Side-chain replacements in a nanobody modelled against a clan AA aspartic protease

The starting design is a nanobody (VHH) of 126 residues that meets its target, a clan AA aspartic protease, through both framework and loops. All structures and outcomes here are computed, not measured: each effect on binding is a computational prediction from an interface score, untested by experiment.

Target sequence: MGHTIVDIEISDMNGKHSEKVKALVDTGATLTTLPKQLADKLGIEPIRTEYVRTGAGIVKLDRGRAYIKLCGKEDAFSVWISDFIDKVLLGVVVLQSLGFEVDPTTEKLKPVPLLLY

Starting design: EVQLLESGGGLVQAGDSLRLSCAASGRIPSNYLMGWFRQAPGKEREFVAAIRWSRGITYYADSVKGRFTISRDNAKNTVYLQMNSLKPEDTAIYYCAAFSAVNLLSFSPNSEDNYWGQGTQVTVSS

The two are predicted to dock like this:
């Protein structure tokens, strides 16, 4: 799971700045997490700070919003912002909302139908 | 594979200082952090401070900034937490940890790549 790397484009909510980056898929995380340095470059400002329960314990993270484009599909998402990381961690909300899942045998993304369930 | 051994806890008065140590018994990957979490009675474990092993970049919880300082001694494979101006709310079991930032931010608690010490009690009386 931690070896799935995908190309994405991240933009601020006004569309003024965008970056194409590689992201590590992290199906253990609900929201996508951006490095603080990338968020600053794109002008993605924190809306609020929140305490997040992780497997290791409670951690403080900033919350923002960004457009994320993956494999030709795009939408706006809530994101966490952290100065701990230097790579984008792509969370499960983006995958499910854009209709993707990780294939555990190939460690690549595969499309899935967005069906009523 | 990596074992972490904490020391330096104890009972002190408000305003006092303590220094915690955490010695690692194996090789810490260069992209890992070492640091401290704490758990007070009736509360969940929370982040305190960490240092990036290879580059020495430090991170602190807001509640301890300006009072606590994390440092490392690579020759001894050890991190230190200098705790100054201690308050009763700093009372907790302090756990040393070695981890990657990805594993810290993951909600999976069972990562084999995270290492924890047994904890050392710090008690700050008023």

Numbering is sequential along each chain and follows no antibody scheme. In the framework, Arg45 and Phe47 form backbone hydrogen bonds with target Ile58, while Glu44 and Asp62 form salt bridges with target Arg53 and Lys60, respectively. CDR2 lies against the target loop bearing Asp83 and Phe84. CDR3 spreads a largely hydrophobic surface from target Phe84, Ile85 and Leu89 across to target Gly28 and Trp80. Each variant is made from the parent sequence, meaning the best design so far, and all replacements are in the binder.

1. R52Y replaces a CDR2 arginine that hydrogen-bonds to the backbone of target Phe84. The variant scores below the starting design and cannot be placed reliably on the target. Tyrosine probably lacks the flexible reach with which arginine finds that backbone.

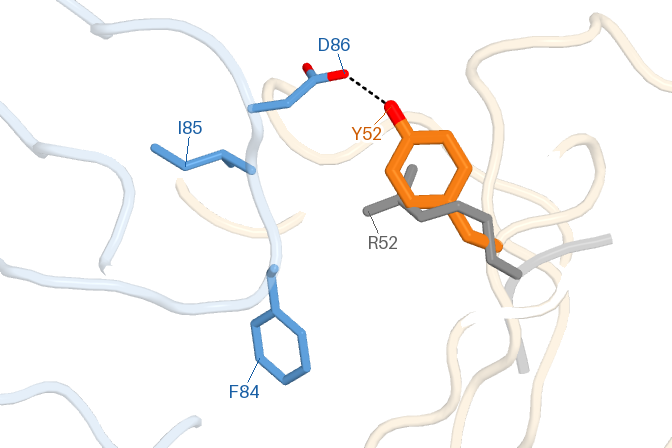
R52Y beside target Phe84, Ile85 and Asp86, with the old side chain gray, the new one orange and target residues blue. The close-ups each come from a single predicted structure, whose polar contacts are dashed; a bond that most other predictions lack is treated as absent in the text.

2. A101S, F107L and P109A alter CDR3, where Ala101 touches target Phe84 and Ile85, Phe107 covers target Gly28, Ala29, Val52, Arg53 and Trp80, and Pro109 rests on target Gly55. The score is essentially unchanged, and the parent sequence stays. Ser101 retains only target Ile85, Leu107 only target Gly28, and Ala109 hardly reaches the target. The broad aromatic contact at 107 therefore seems dispensable, although the replacements could offset one another.

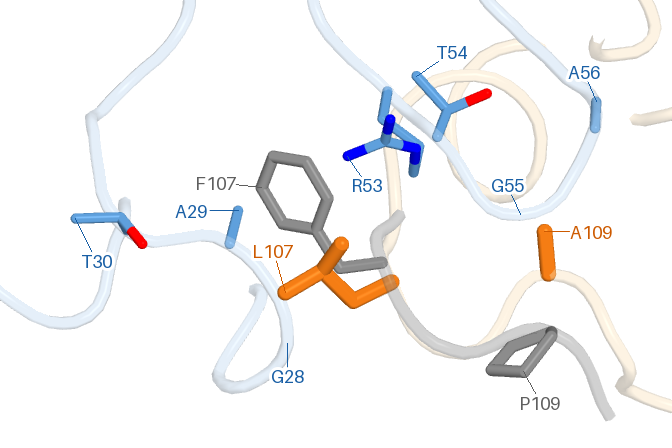
F107L and P109A near target Gly28 to Thr30 and Arg53 to Ala56.

3. R52M, Y59K and A101I change three neighbors of target Phe84: Arg52 bonds to its backbone, Tyr59 lies against it and target Asp83, and Ala101 touches it and target Ile85. This combination scores far below the parent sequence, and its placement is uncertain. Methionine cannot supply arginine's hydrogen bond and lysine has no ring, but their effects cannot be separated from that of the bulkier isoleucine.

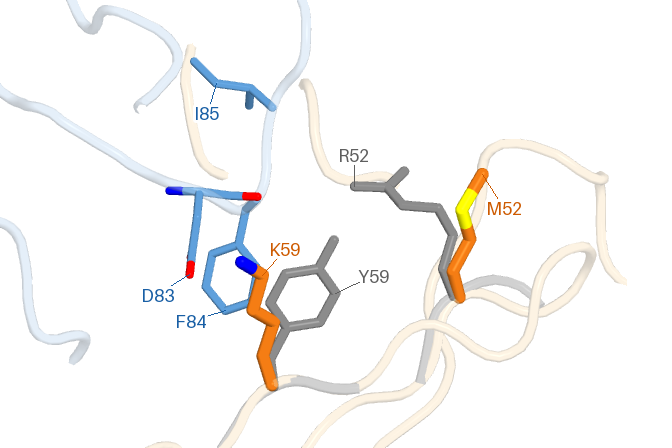
Y59K and R52M near target Asp83, Phe84 and Ile85, with the variant laid onto the earlier design's pose.

4. Leu104, which contacts target Val59 and Phe84 and hydrogen-bonds through its backbone to target Thr54, is the site of L104Q. The result falls below the parent sequence, with no dependable binding orientation. A polar amide is plausibly a poor partner for these two hydrophobic side chains.

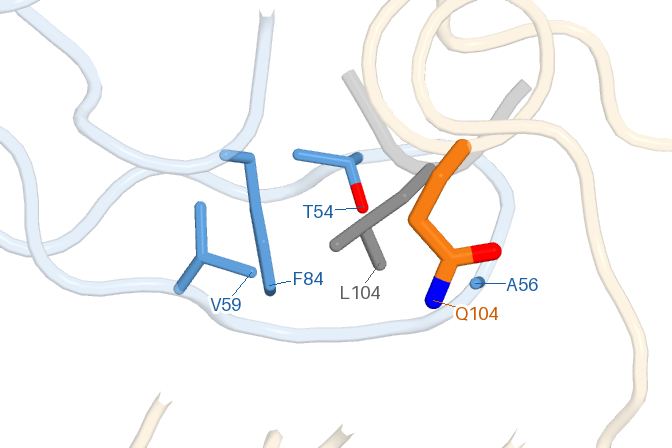
L104Q among target Thr54, Ala56, Val59 and Phe84.

5. Y59D and P109A remove the ring lying against target Asp83 and Phe84 and the proline on target Gly55. The pair scores below the parent sequence, and the model settles on no clear arrangement. Since P109A was tolerated in variant 2, suspicion falls on Asp59, which would bring a negative charge close to target Asp83.

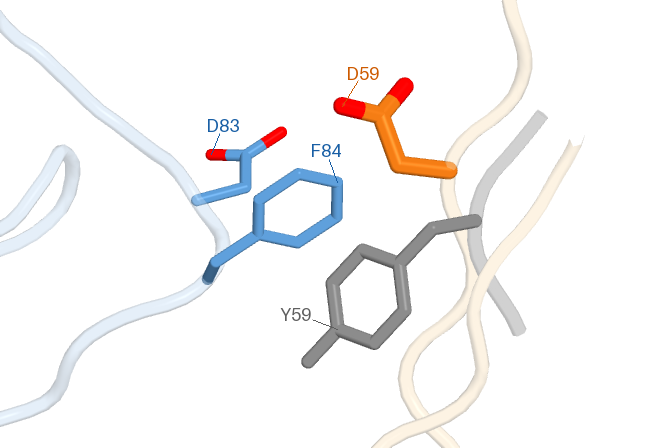
Y59D beside target Asp83 and Phe84.

6. L105V, S106R and F107D rewrite three consecutive CDR3 positions. Leu105 contacts target Leu61, Ile85 and Leu89, Ser106 only grazes target Asp26, Gly28, Thr54 and Gly55, and Phe107 spans target Gly28 to Trp80 as before. The variant scores above the starting design and becomes the parent sequence. Val105 now meets target Thr33 and Leu61. Arg106 forms a salt bridge with target Asp26 and a backbone hydrogen bond with target Gly55, while Asp107 bonds to both the side chain and backbone of target Thr30. Nearby, binder Ser108 gains a backbone bond to target Gly28. Matching this polar loop with polar partners probably outweighs the lost hydrophobic contact, though no single replacement can be credited.

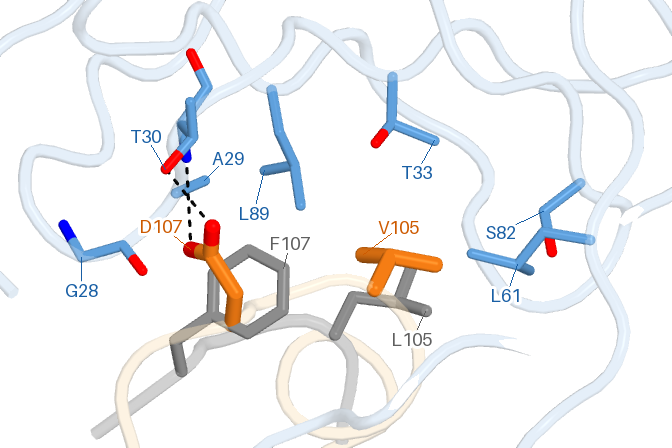
F107D and L105V with target Gly28 to Thr30, Thr33, Leu61, Ser82 and Leu89.

7. N103R lengthens a residue whose backbone hydrogen-bonds to target Thr54 and Ala56. It scores level with the parent sequence and is not retained. Arg103 keeps the first bond, loses the second and touches target Gly55. Because these bonds use the binder's main chain, the side chain may matter little.

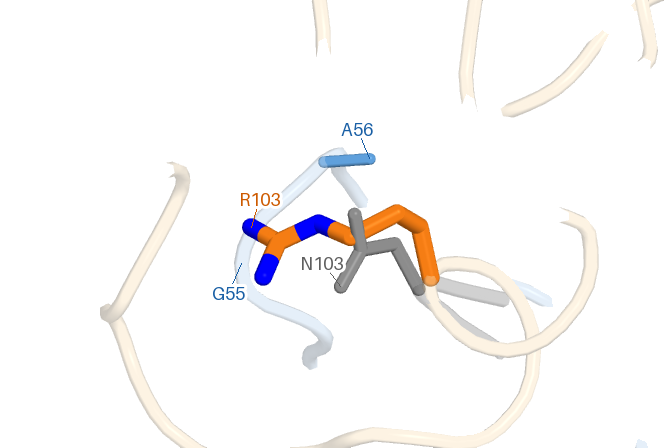
N103R beside target Gly55 and Ala56.

8. V102I adds one carbon to a side chain resting against target Leu89. The score scarcely moves, so valine stays. Isoleucine makes the same contact and apparently finds nothing further to grip.

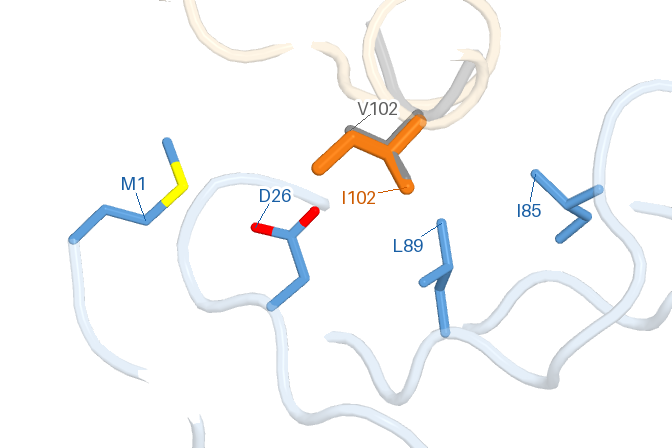
V102I near target Met1, Asp26, Ile85 and Leu89.

9. Y59H, R106Q and D107S are introduced together. Tyr59 lies against target Asp83 and Phe84 and now bonds to the Asp83 backbone, Arg106 pairs with target Asp26, and Asp107 bonds to target Thr30. The variant scores far below the parent sequence. His59 keeps the packing without the hydrogen bond, Gln106 touches target Asp26 without a salt bridge, and Ser107 exchanges target Thr30 for the backbones of target Gly28 and Gly55. Binder Ser108 also loses target Gly28. The combined loss of polar anchors is the likely cause.

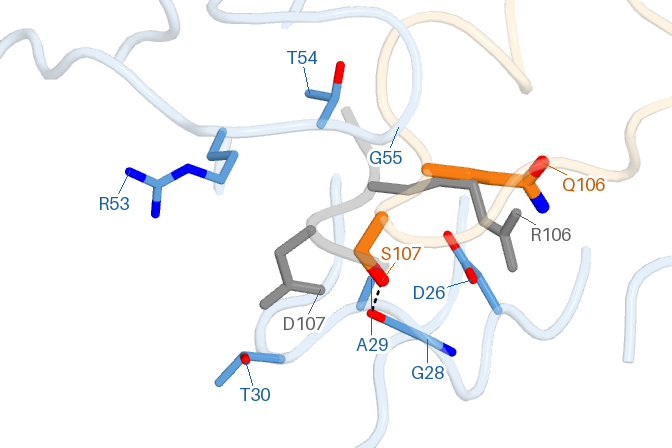
D107S and R106Q with target Asp26, Gly28 to Thr30 and Arg53 to Gly55.

10. S108R enlarges a serine that touches only target Gly28, with which it shares a backbone hydrogen bond. Scoring above the parent sequence, this variant takes its place. Arg108 preserves that bond, adds one to the backbone of target Thr27 and extends over target Ala29, Thr30 and Val92. Its length and terminal hydrogen-bond donors appear to use surface that serine cannot reach.

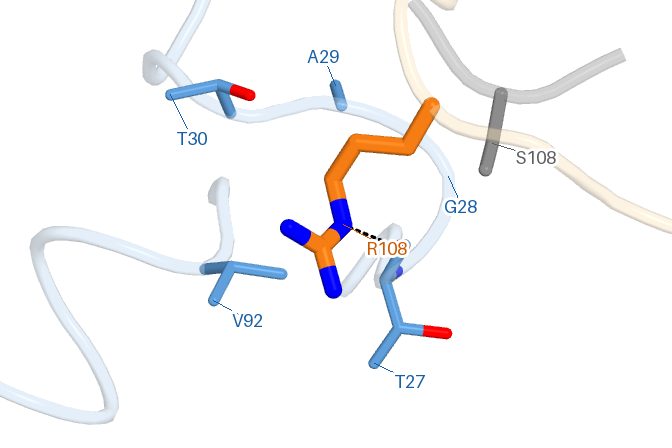
S108R with target Thr27 to Thr30 and Val92.

11. R108V puts a short, branched side chain in place of the arginine spanning target Thr27 to Thr30 and Val92. The score drops far below that of the parent sequence. Val108 holds only target Gly28, and binder Glu44 and Phe37 lose some packing elsewhere. The result suggests that position 108 needs reach and hydrogen bonding, which hydrophobicity alone does not provide.

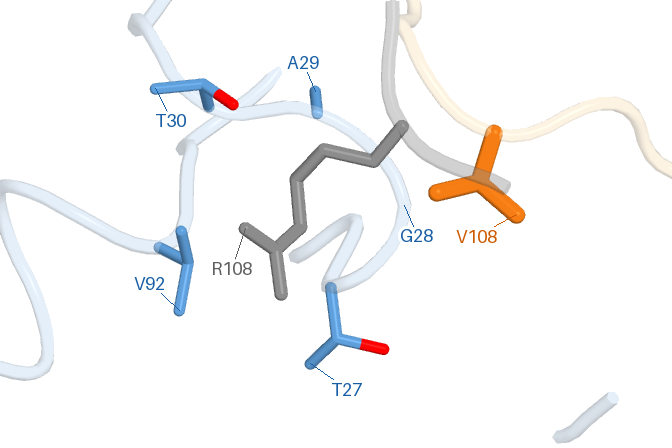
R108V with target Thr27 to Thr30 and Val92.

12. R106Y replaces the arginine that pairs with target Asp26, touches target Gly28 and bonds through its backbone to target Gly55. This variant scores far below the parent sequence and yields no trustworthy model of the complex. A neutral, rigid ring cannot form the salt bridge and may also fit the site poorly.

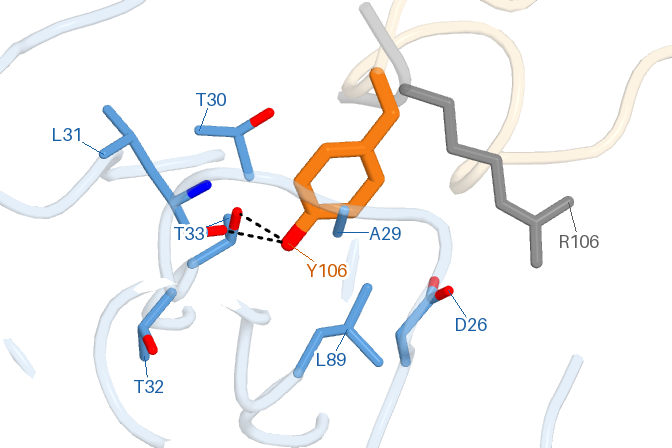
R106Y near target Asp26, Ala29 to Thr33 and Leu89.

13. Y59V and N114I affect the tyrosine bonded to target Asp83 and lying against target Phe84, and an asparagine that only brushes target Ala56. Together they score below the parent sequence. Ile114 makes firmer contact with target Ala56, while Val59 keeps both neighbors but loses the hydrogen bond. That loss may be responsible, although neither replacement is examined alone.

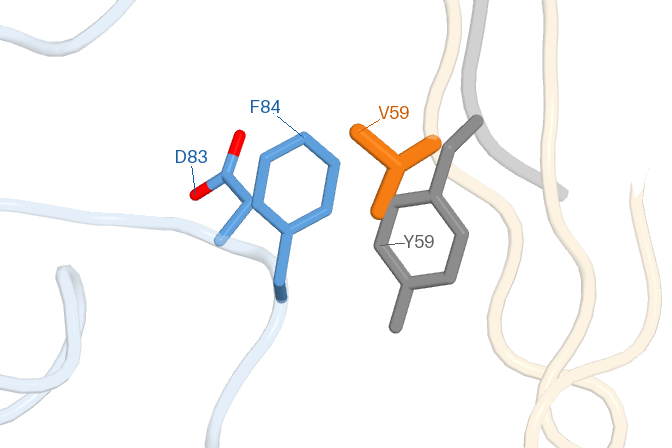
Y59V beside target Asp83 and Phe84.

14. F99L and S100R change two residues near the start of CDR3, neither in persistent contact with the target. The variant scores above the parent sequence, and both replacements are carried forward. Leu99 and Arg100 make no lasting contact either, so the interface does not explain the gain. An effect on loop shape is possible.

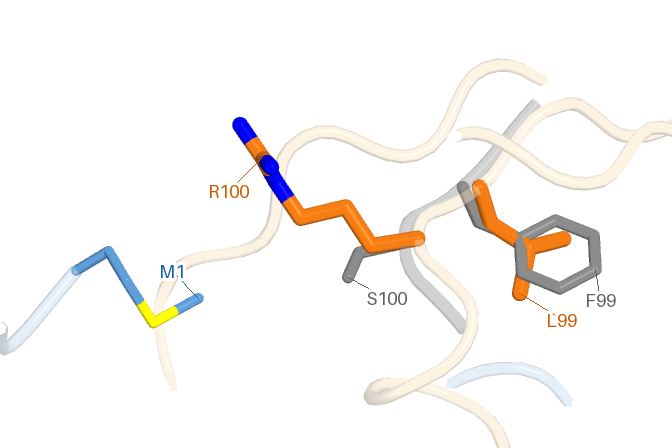
F99L and S100R with target Met1.

15. R52Y and R108K replace two arginines, which bond to the backbones of target Phe84 and Thr27, respectively. The pair scores below the parent sequence. Tyr52 has no stable contact, and Lys108 retains target Gly28 and Thr30 but loses target Thr27 and Val92. Lysine thus reproduces only some of arginine's contacts, but its cost is uncertain because R52Y was unfavorable by itself in variant 1.

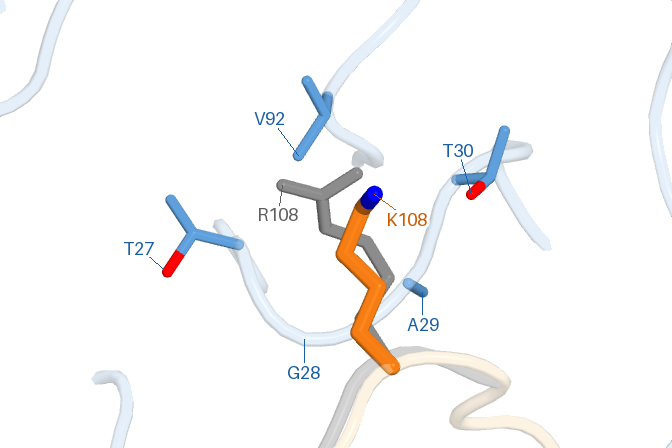
R108K with target Thr27 to Thr30 and Val92.

16. V102P, N103D and R108D alter the valine against target Leu89, an asparagine now only skimming target Thr54 and Ala56, and the arginine reaching target Thr27 and Val92. The outcome lies far below the parent sequence. Pro102 keeps target Leu89 and Asp103 makes a backbone bond to target Thr54, but Asp108 is confined to target Gly28, and binder Asp107 loses its bond to that glycine. The resemblance to variant 11 points to position 108, without clearing the other two.

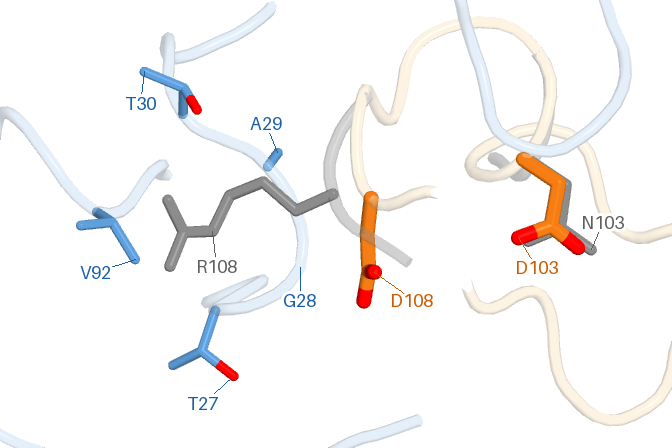
R108D and N103D with target Thr27 to Thr30 and Val92.

17. D107T replaces the aspartate that bonds to the target Gly28 backbone and to both the backbone and side chain of target Thr30, and that touches target Trp80. It scores far below the parent sequence. Thr107 keeps the Thr30 side-chain bond and the Trp80 contact but loses both bonds to the target backbone, and binder Arg108 withdraws from target Thr30 and Val92. The carboxylate probably both anchors the loop and positions its neighbor.

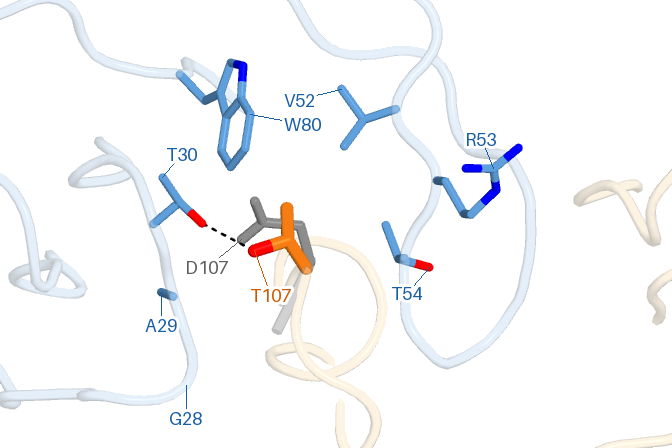
D107T with target Gly28 to Thr30, Val52 to Thr54 and Trp80.

18. L104W and D107W put tryptophans in place of the leucine against target Phe84 and the aspartate bonded to target Gly28 and Thr30. The variant scores far below the parent sequence, and the binder shifts on the target. Trp104 still meets target Phe84, but Trp107 moves to target Thr54 and Gly55, and binder Glu44 loses its salt bridge with target Arg53. Added bulk and the missing aspartate bonds may both contribute.

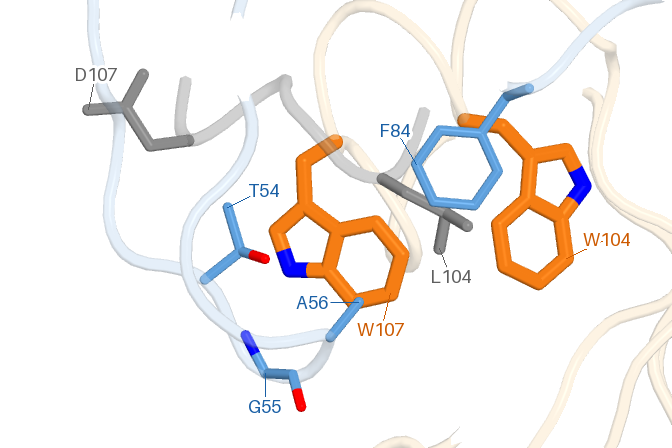
D107W and L104W near target Thr54 to Ala56 and Phe84, with the old binder laid onto the new pose.

The best design is variant 14, which carries F99L, S100R, L105V, S106R, F107D and S108R. It scores far above the starting design, and its interface is predicted with confidence.

Final design: EVQLLESGGGLVQAGDSLRLSCAASGRIPSNYLMGWFRQAPGKEREFVAAIRWSRGITYYADSVKGRFTISRDNAKNTVYLQMNSLKPEDTAIYYCAALRAVNLVRDRPNSEDNYWGQGTQVTVSS

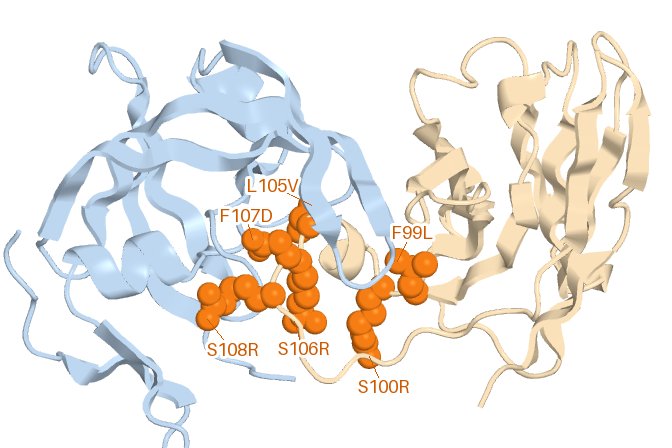
The whole final complex, with the target pale blue, the binder pale orange and side chains that differ from the start as orange spheres.

The predictions favor a binder that engages the target loop from Asp26 to Thr30 with three consecutive charged residues. Arg106 pairs with target Asp26, Asp107 accepts hydrogen bonds from target Thr30, and Arg108 reaches the target Thr27 backbone and Val92. Beside them, the models favor hydrophobic side chains of moderate size: leucine at 104 against target Phe84, valine at 105 against target Leu61, and valine or isoleucine at 102 against target Leu89. In CDR2, Arg52 and Tyr59 hydrogen-bond to the target backbone at Phe84 and Asp83, although the evidence for Tyr59 comes only from combined replacements. The framework's backbone pairing with target Ile58 and its salt bridges to target Arg53 and Lys60 persist in the final model but are never varied directly. Position 103 tolerates arginine, and Leu99 with Arg100 is favored for reasons that remain unclear. The predictions argue against tyrosine at 52 or 106, glutamine at 104, threonine at 107 and valine at 108, and more generally against giving up the charged residues at 106 to 108 for neutral, hydrophobic or oppositely charged ones.